The target is a MarR family transcriptional regulator from a Chloroflexota bacterium.

Target sequence, possibly a single domain of the protein: MPGQMYDPAIQRAVLEKLARWRQLPEGDLIGMLSPVERLRYRPEALDDLEWDGLIVARDAGDERVVSITEAGEAWLRQRGGIQSEGGGAA

Starting nanobody, numbered sequentially rather than by an antibody scheme: QVQLQESGGGLVQPGGSLRLSCAASGFTVSSVPMGWFRQAPGKEREFVAASYVNLGFTNYADSVKGRFTISTDNAKNTVYLQMNSLNSGDTAVYYCAANLKGRGRWLFPEGYNYWGQGTQVTVSS

Backbone model:
Amino acid sequence: MPGQMYDPAIQRAVLEKLARWRQLPEGDLIGMLSPVERLRYRPEALDDLEWDGLIVARDAGDERVVSITEAGEAWLRQRGGIQSEGGGAA
Amino acid sequence: QVQLQESGGGLVQPGGSLRLSCAASGFTVSSVPMGWFRQAPGKEREFVAASYVNLGFTNYADSVKGRFTISTDNAKNTVYLQMNSLNSGDTAVYYCAANLKGRGRWLFPEGYNYWGQGTQVTVSS
């Protein structure tokens, strides 16, 4: 979405699936999202995560296969809490 | 022309091991997603393991991770499922599957368009 840095809820949901499964084709990743998360999901979310070094993506014909990195796992451990809501710690 | 033939099922004691084989013809197993699924009586077919050798992709259901290993012998065009530390929850018909569509869901049965006949694995107490 223009003017926003990220959608933290979608980034977290994507990284959580990848932490559990290690690597997923994008089709399985999308299929594991909740209905609300799927409405918010955009393919650019993977580009943003890859730019930040949190995932690696590879082309597989008509599909992308994405894997979580150590940085992505660390992101979940350190920032996996509520960044946009209960963020009284900020 | 595309065919998948499972073998290696049987009766085994808890804690035992079995290796299932899936011989394929009509395509190269390393060049597509290959999956193992299982179906216990009264349950839906569930994901066990998948690989896509040429992409270095491998994945397992949580219930079998650490106990089962998917592998491939390219010379025999055969995919294997090594099953160790078997328990009664592993009793099921096991199916080999291939996704020759190149897209879709690799961790779900609906992502696969070719299936073997299945081989029964029974873990008896």

All structures and binding outcomes described here are computational predictions, and none has been measured.

## Design 1: N59Q

Asn59, in the nanobody's CDR2, hydrogen-bonds to the target backbone at Trp21 and Gln23 and packs against Trp21. The model output for N59Q is essentially unaltered binding, so the starting design remains the baseline. Glutamine makes the same contacts, although nanobody Leu107 loses touch with target Leu24. The amide group probably matters more here than the length of the side chain.

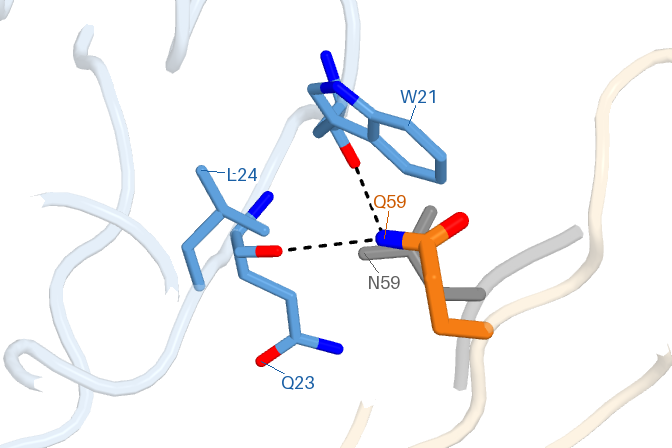
N59Q beside target Trp21, Gln23 and Leu24, with the old side chain in gray, the new one in orange and target residues in blue. These views use one predicted model apiece and draw its polar contacts as dashes; the discussion ignores those that don't recur across predictions.

## Design 2: G104R

Gly104 in CDR3 only grazes target Pro25, Gly27, Asp28 and Glu63. In the predictions, G104R is favorable to binding, and it enters the baseline. The arginine forms salt bridges with target Glu26 and Glu63, packs against Gly27 and Glu63, and makes a backbone-to-backbone hydrogen bond with Asp28. Nanobody Arg103 loses its contact with target Asp62. A positive charge plausibly suits this acidic patch, though the backbone bond may also contribute.

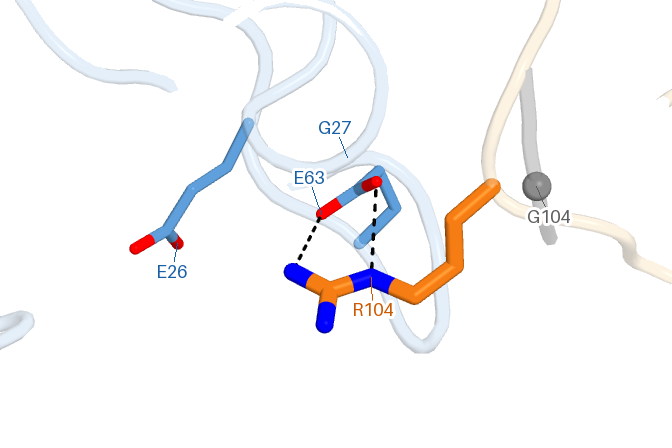
G104R with target Glu26, Gly27 and Glu63.

## Design 3: L55M/L107P/F108S

Leu55 in CDR2 packs against target Ala60, and its backbone bonds to Arg58. In CDR3, Leu107 contacts target Trp21, Leu24, Asp28 and Met32 and bonds to Asp28 through its backbone, while Phe108 rests on Asp28 and Met32. Introduced into the baseline, L55M/L107P/F108S produces a large loss in predicted binding and is discarded. No reliable binding arrangement emerges. Proline lacks a backbone NH and serine offers little packing surface, but no single substitution can be blamed.

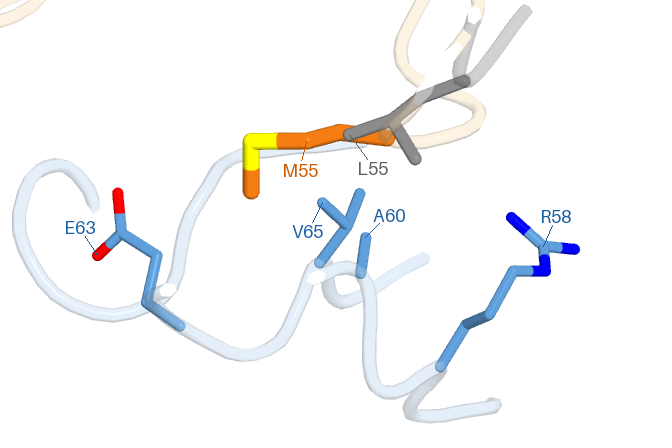
L55M with target Arg58, Ala60, Glu63 and Val65.

## Design 4: L107E

L107E replaces only the CDR3 leucine that sits among target Trp21, Leu24, Asp28 and Met32. The model reports severely impaired binding, and leucine is retained. The nanobody cannot be placed with confidence. A carboxylate is probably costly to bury among these largely nonpolar residues, particularly beside the like charge of Asp28.

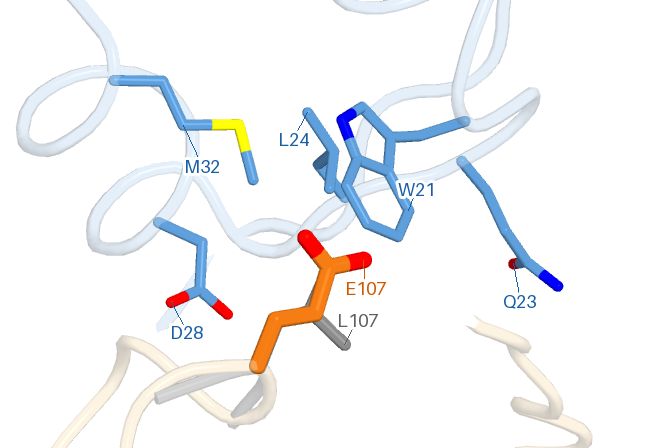
L107E, overlaid on the earlier design's pose, with target Trp21, Gln23, Leu24, Asp28 and Met32.

## Design 5: R105N

Arg105 in CDR3 lies against target Gly27 and Asp28 and forms a salt bridge with the latter. R105N appears strongly unfavorable to predicted binding and is not adopted. Asparagine makes only a hydrogen bond to the backbone of Gly27. Being short and neutral, it seems unable to replace the charge pairing and packing of arginine.

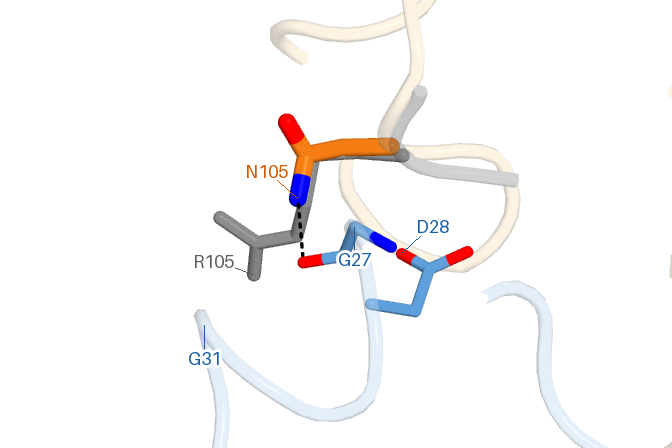
R105N with target Gly27, Asp28 and Gly31.

## Design 6: W106F

Trp106 in CDR3 packs against target Pro25 and Val65, and its backbone bonds to Asp28. Introducing W106F causes a steep fall in computed binding, so the baseline stands. The model finds no dependable pose. Aromatic character alone appears insufficient, perhaps because the smaller ring covers less of the nonpolar surface.

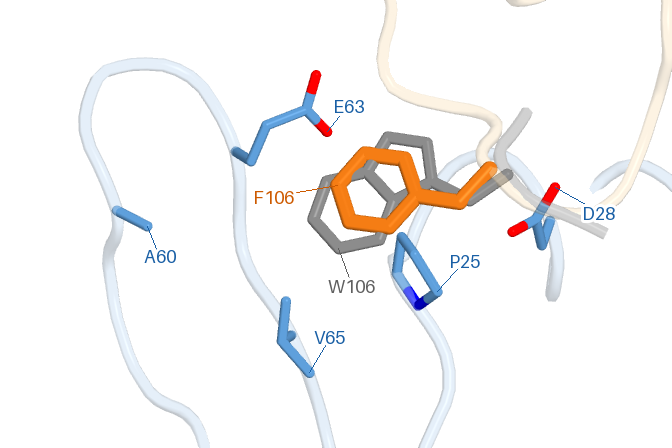
W106F with target Pro25, Asp28, Ala60, Glu63 and Val65.

## Design 7: W106Y

W106Y places a phenol where the tryptophan meets target Pro25 and Val65. The model predicts impaired binding, and tryptophan stays. Tyrosine keeps the Pro25 contact and the backbone bond to Asp28, but leaves Val65 to pack against and hydrogen-bond with target Glu63. Neighboring contacts also shift, with nanobody Arg104 exchanging its salt bridge to target Glu26 for one to target Asp62. The new hydrogen bond may explain why tyrosine fares less poorly than phenylalanine.

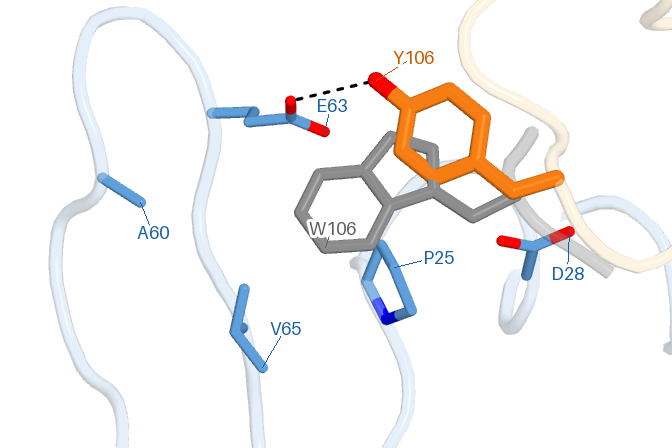
W106Y with target Pro25, Asp28, Ala60, Glu63 and Val65.

## Design 8: R105H

R105H exchanges the arginine paired with target Asp28 for histidine. Placed in the baseline, it seems unfavorable to modelled binding and is set aside. Histidine still packs against target Gly27, but a hydrogen bond replaces the salt bridge, and nanobody Arg104 loses its backbone bond to Asp28. The ordering of arginine, histidine and asparagine suggests that contact with Asp28 helps, and that a charged contact helps most.

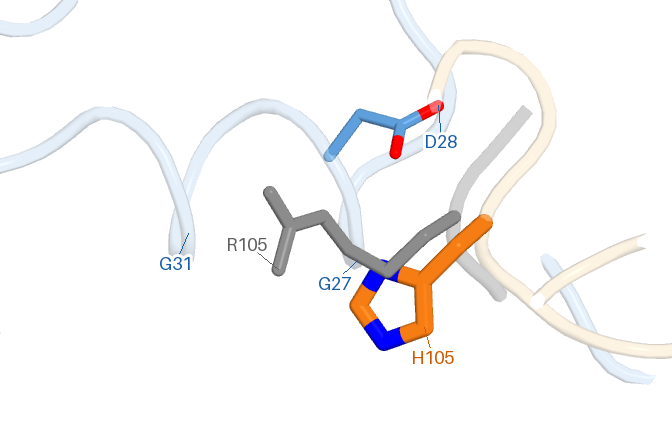
R105H with target Gly27, Asp28 and Gly31.

## Design 9: F57L/R104E/L107R

Phe57 in CDR2 packs against target Gln23 and Pro25, Arg104 pairs with target Glu26 and Glu63, and Leu107 occupies the patch around target Trp21 and Met32. Together, F57L/R104E/L107R produces a large predicted loss in binding and is dropped. No credible complex is obtained. Charge repulsion at 104, a buried charge at 107 and reduced packing at 57 could each contribute.

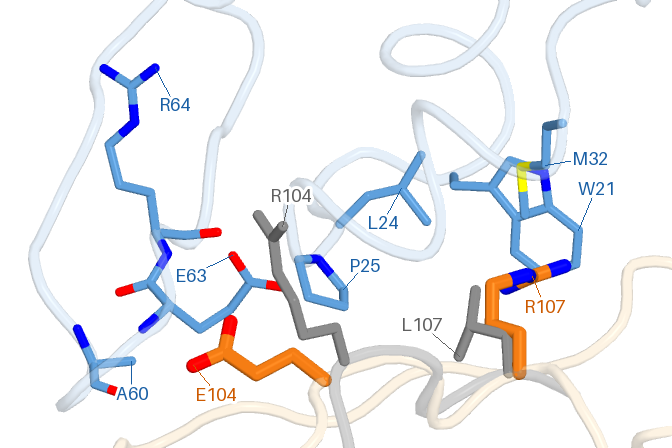
R104E and L107R, overlaid on the earlier design's pose, with target Trp21, Leu24, Pro25, Met32, Ala60, Glu63 and Arg64.

## Design 10: L55I

Leu55 meets a target strand, packing against Ala60 and bonding through its backbone to Arg58. The model output for L55I is improved binding, and this design becomes the baseline. Isoleucine makes the same contacts, while nanobody Leu107 loses its contact with target Leu24. The contacts do not explain the gain, although a β-branched residue might steady the local backbone.

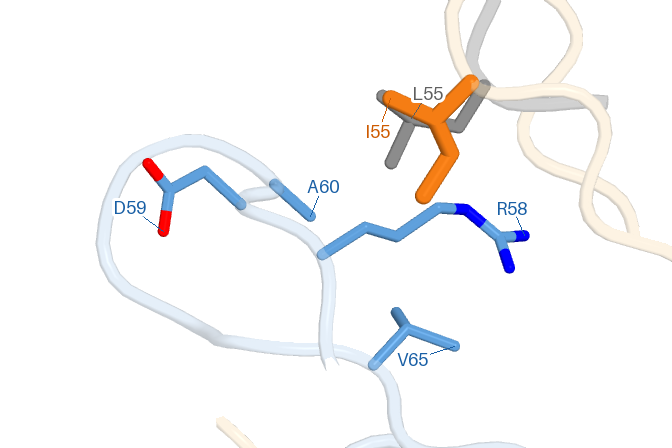
L55I with target Arg58, Asp59, Ala60 and Val65.

## Design 11: Y52V/I55V/F57S

Within CDR2, Tyr52 brushes target Ala60, Ile55 engages Arg58 and Ala60, and Phe57 covers Gln23, Pro25 and, in this baseline, Val65. Y52V/I55V/F57S is predicted to be highly unfavorable to binding and is not kept. The model yields no trustworthy placement. Every substitution shrinks a side chain, so lost packing is a likely cause, but their effects cannot be separated.

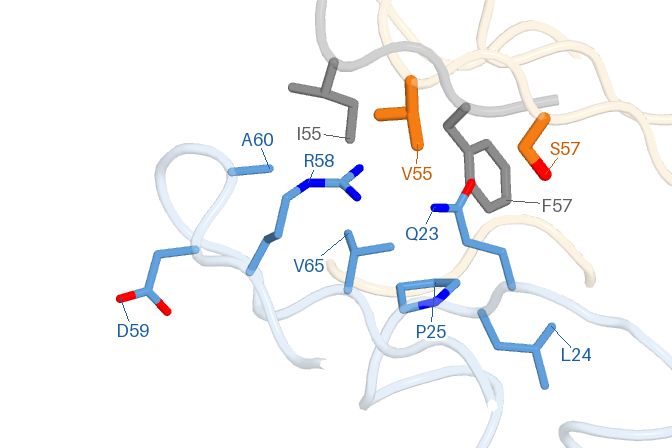
I55V and F57S with target Gln23, Leu24, Pro25, Arg58, Asp59, Ala60 and Val65.

## Design 12: T58S/R103N/R104G

Thr58 in CDR2 bonds through its backbone to target Gln23. In CDR3, Arg103 has no stable contact, whereas Arg104 bridges to target Glu26 and Glu63. Introduced into the baseline, T58S/R103N/R104G produces a gain in predicted binding, and all three substitutions are carried forward.

Ser58 and Asn103 only graze target Gln23 and Glu63, respectively. The restored Gly104 gives up the salt bridges but keeps the backbone bond to target Asp28, which the starting glycine lacked. Nanobody Arg105 and Trp106 also lose some packing. These contacts do not account for the gain, and no substitution can be credited alone, but the salt bridges at 104 appear dispensable in this setting.

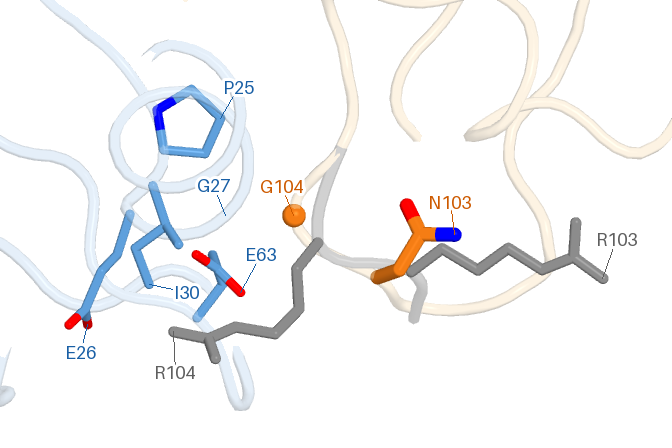
R104G and R103N with target Pro25, Glu26, Gly27, Ile30 and Glu63.

## Design 13: F57L

F57L, now made alone, replaces the ring that spans target Gln23 and Pro25. The model gives sharply impaired binding, and phenylalanine is retained. Leucine reaches Gln23 but not Pro25, and new contacts between nanobody Trp106 and target Glu63 do not compensate. Aromatic faces pack well against proline rings, which probably underlies this preference.

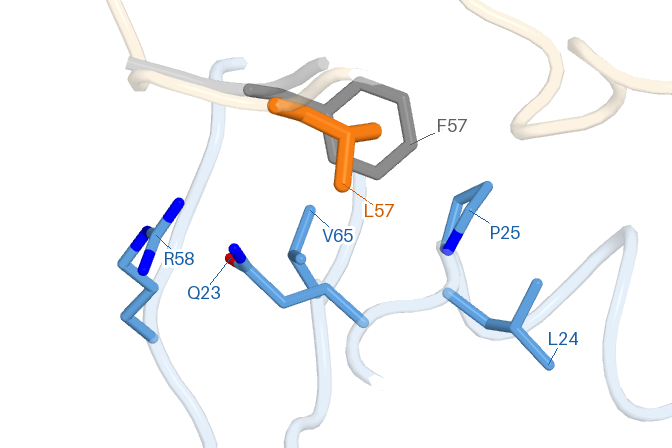
F57L with target Gln23, Leu24, Pro25, Arg58 and Val65.

## Design 14: N59L

Asn59 hydrogen-bonds to the target backbone at Trp21 and Gln23. In the model, N59L seems very unfavorable to binding, leaving the baseline unchanged. Leucine packs against Trp21, but its side chain cannot form hydrogen bonds. Since glutamine is tolerated, the likely requirement is a polar group that satisfies this stretch of backbone.

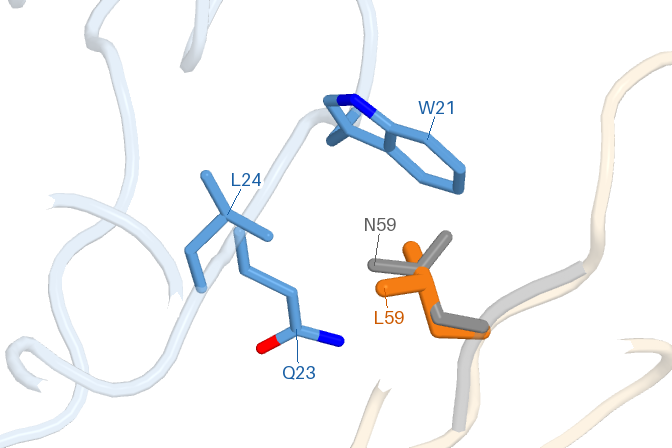
N59L with target Trp21, Gln23 and Leu24.

## Design 15: G56S

Gly56 in CDR2 makes only glancing contact with target Gln23 and Arg58. Introduced into the baseline, G56S produces no appreciable change in predicted binding, and glycine is kept. Serine is just as peripheral, so its hydroxyl apparently finds nothing to engage.

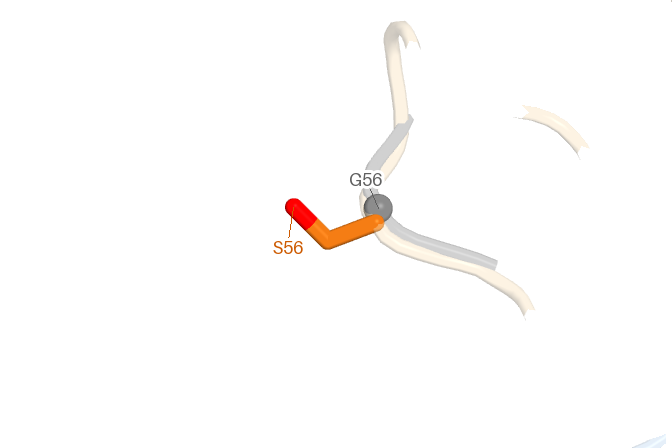
G56S, with no target residue near enough to be drawn.

## Design 16: N103L

Asn103 in CDR3 lies at the edge of the interface, just reaching target Glu63. The computed result for N103L is impaired binding, so asparagine stays. Leucine makes no persistent contact with the target. So little is lost that the contacts hardly explain the result, though an exposed hydrophobic group may suit this loop poorly.

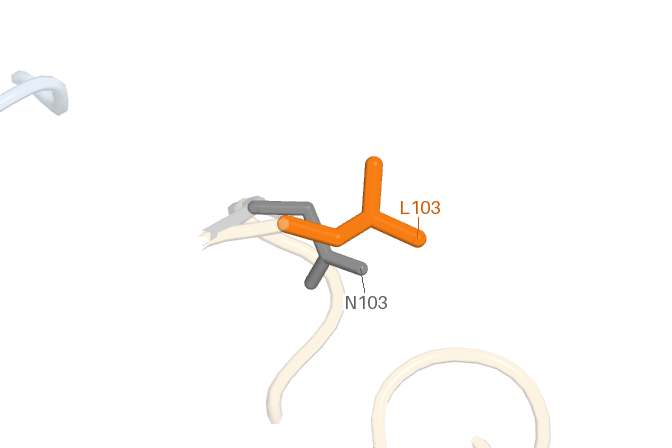
N103L, with no target residue near enough to be drawn.

## Design 17: I55F

Ile55 packs against target Ala60 and bonds through its backbone to Arg58. I55F appears inconsequential for predicted binding, and isoleucine remains in the baseline. Phenylalanine preserves these contacts and extends to target Gly61. The site seems open enough to accept a larger hydrophobic residue without rewarding it.

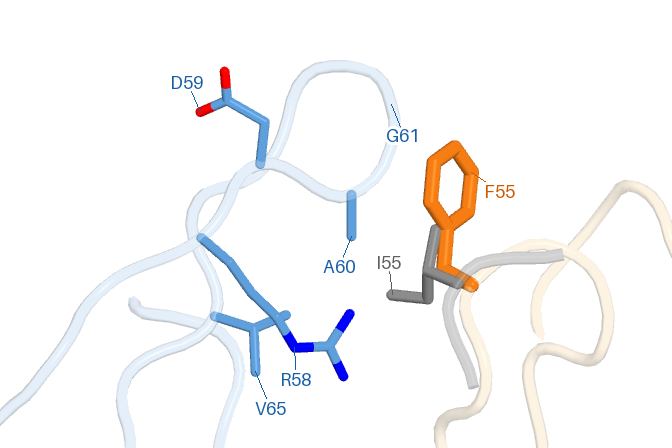
I55F with target Arg58, Asp59, Ala60, Gly61 and Val65.

## Design 18: G104A

Gly104 contacts the target through a backbone bond to Asp28. Introducing G104A produces a large loss in modelled binding, and glycine is retained. Alanine keeps that bond and adds packing against target Glu63, so the contacts offer no clear explanation. Simple crowding is doubtful, because arginine is accommodated in an earlier baseline. The loop may favor glycine's flexibility unless a side chain brings compensating salt bridges.

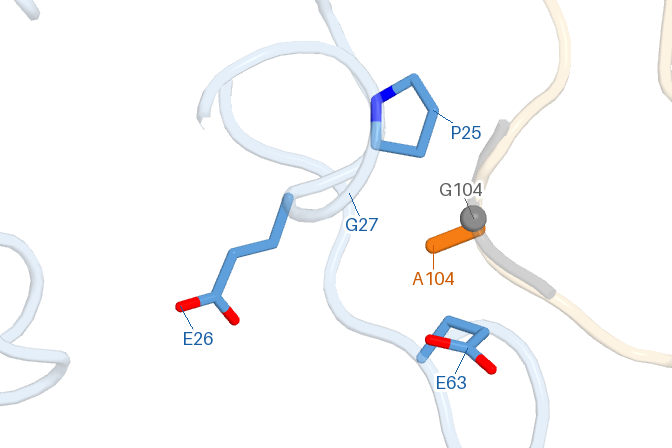
G104A with target Pro25, Glu26, Gly27 and Glu63.

## The resulting nanobody

The best design overall is design 12, which differs from the start by L55I/T58S/R103N. Its interface is modelled with confidence, and its predicted binding is far better than that of the starting nanobody.

Final sequence: QVQLQESGGGLVQPGGSLRLSCAASGFTVSSVPMGWFRQAPGKEREFVAASYVNIGFSNYADSVKGRFTISTDNAKNTVYLQMNSLNSGDTAVYYCAANLKGNGRWLFPEGYNYWGQGTQVTVSS

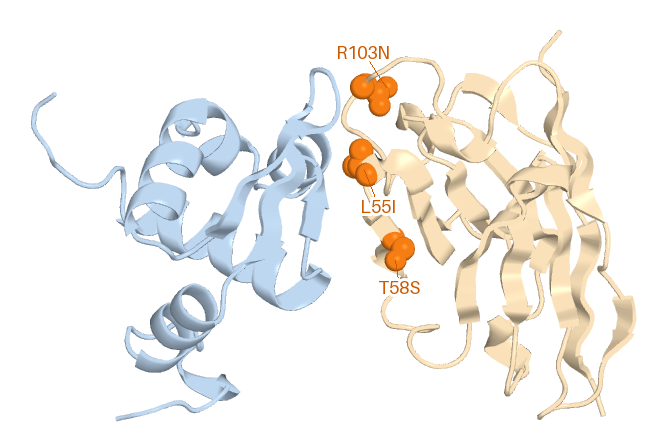
The final complex, with the target in pale blue, the nanobody in pale orange and the side chains that differ from the start as orange spheres.

## What the target asks of a binder

The predictions favor a CDR3 built around target Asp28, which is bonded by the backbone of nanobody residues 104, 106 and 107 and paired with Arg105. They favor tryptophan at 106, over target Pro25 and Val65, and a nonpolar residue such as leucine at 107, against target Trp21 and Met32. In CDR2, they favor phenylalanine at 57 against target Pro25, an amide at 59 facing the target backbone, and isoleucine or phenylalanine at 55 beside target Ala60. Nanobody Phe108 on target Met32, framework Phe47 on target Trp21 and framework Asp62 paired with target Arg20 complete the interface, although none is varied alone.

The predictions argue against a negative charge at 107, smaller side chains at 57 or 106, loss of the positive charge at 105, leucine at 59 or 103, and alanine at 104, where glycine or arginine can serve depending on the surrounding sequence. Added contacts at the rim do not by themselves ensure better predicted binding, whereas preserving the central packing and hydrogen bonds is generally favored.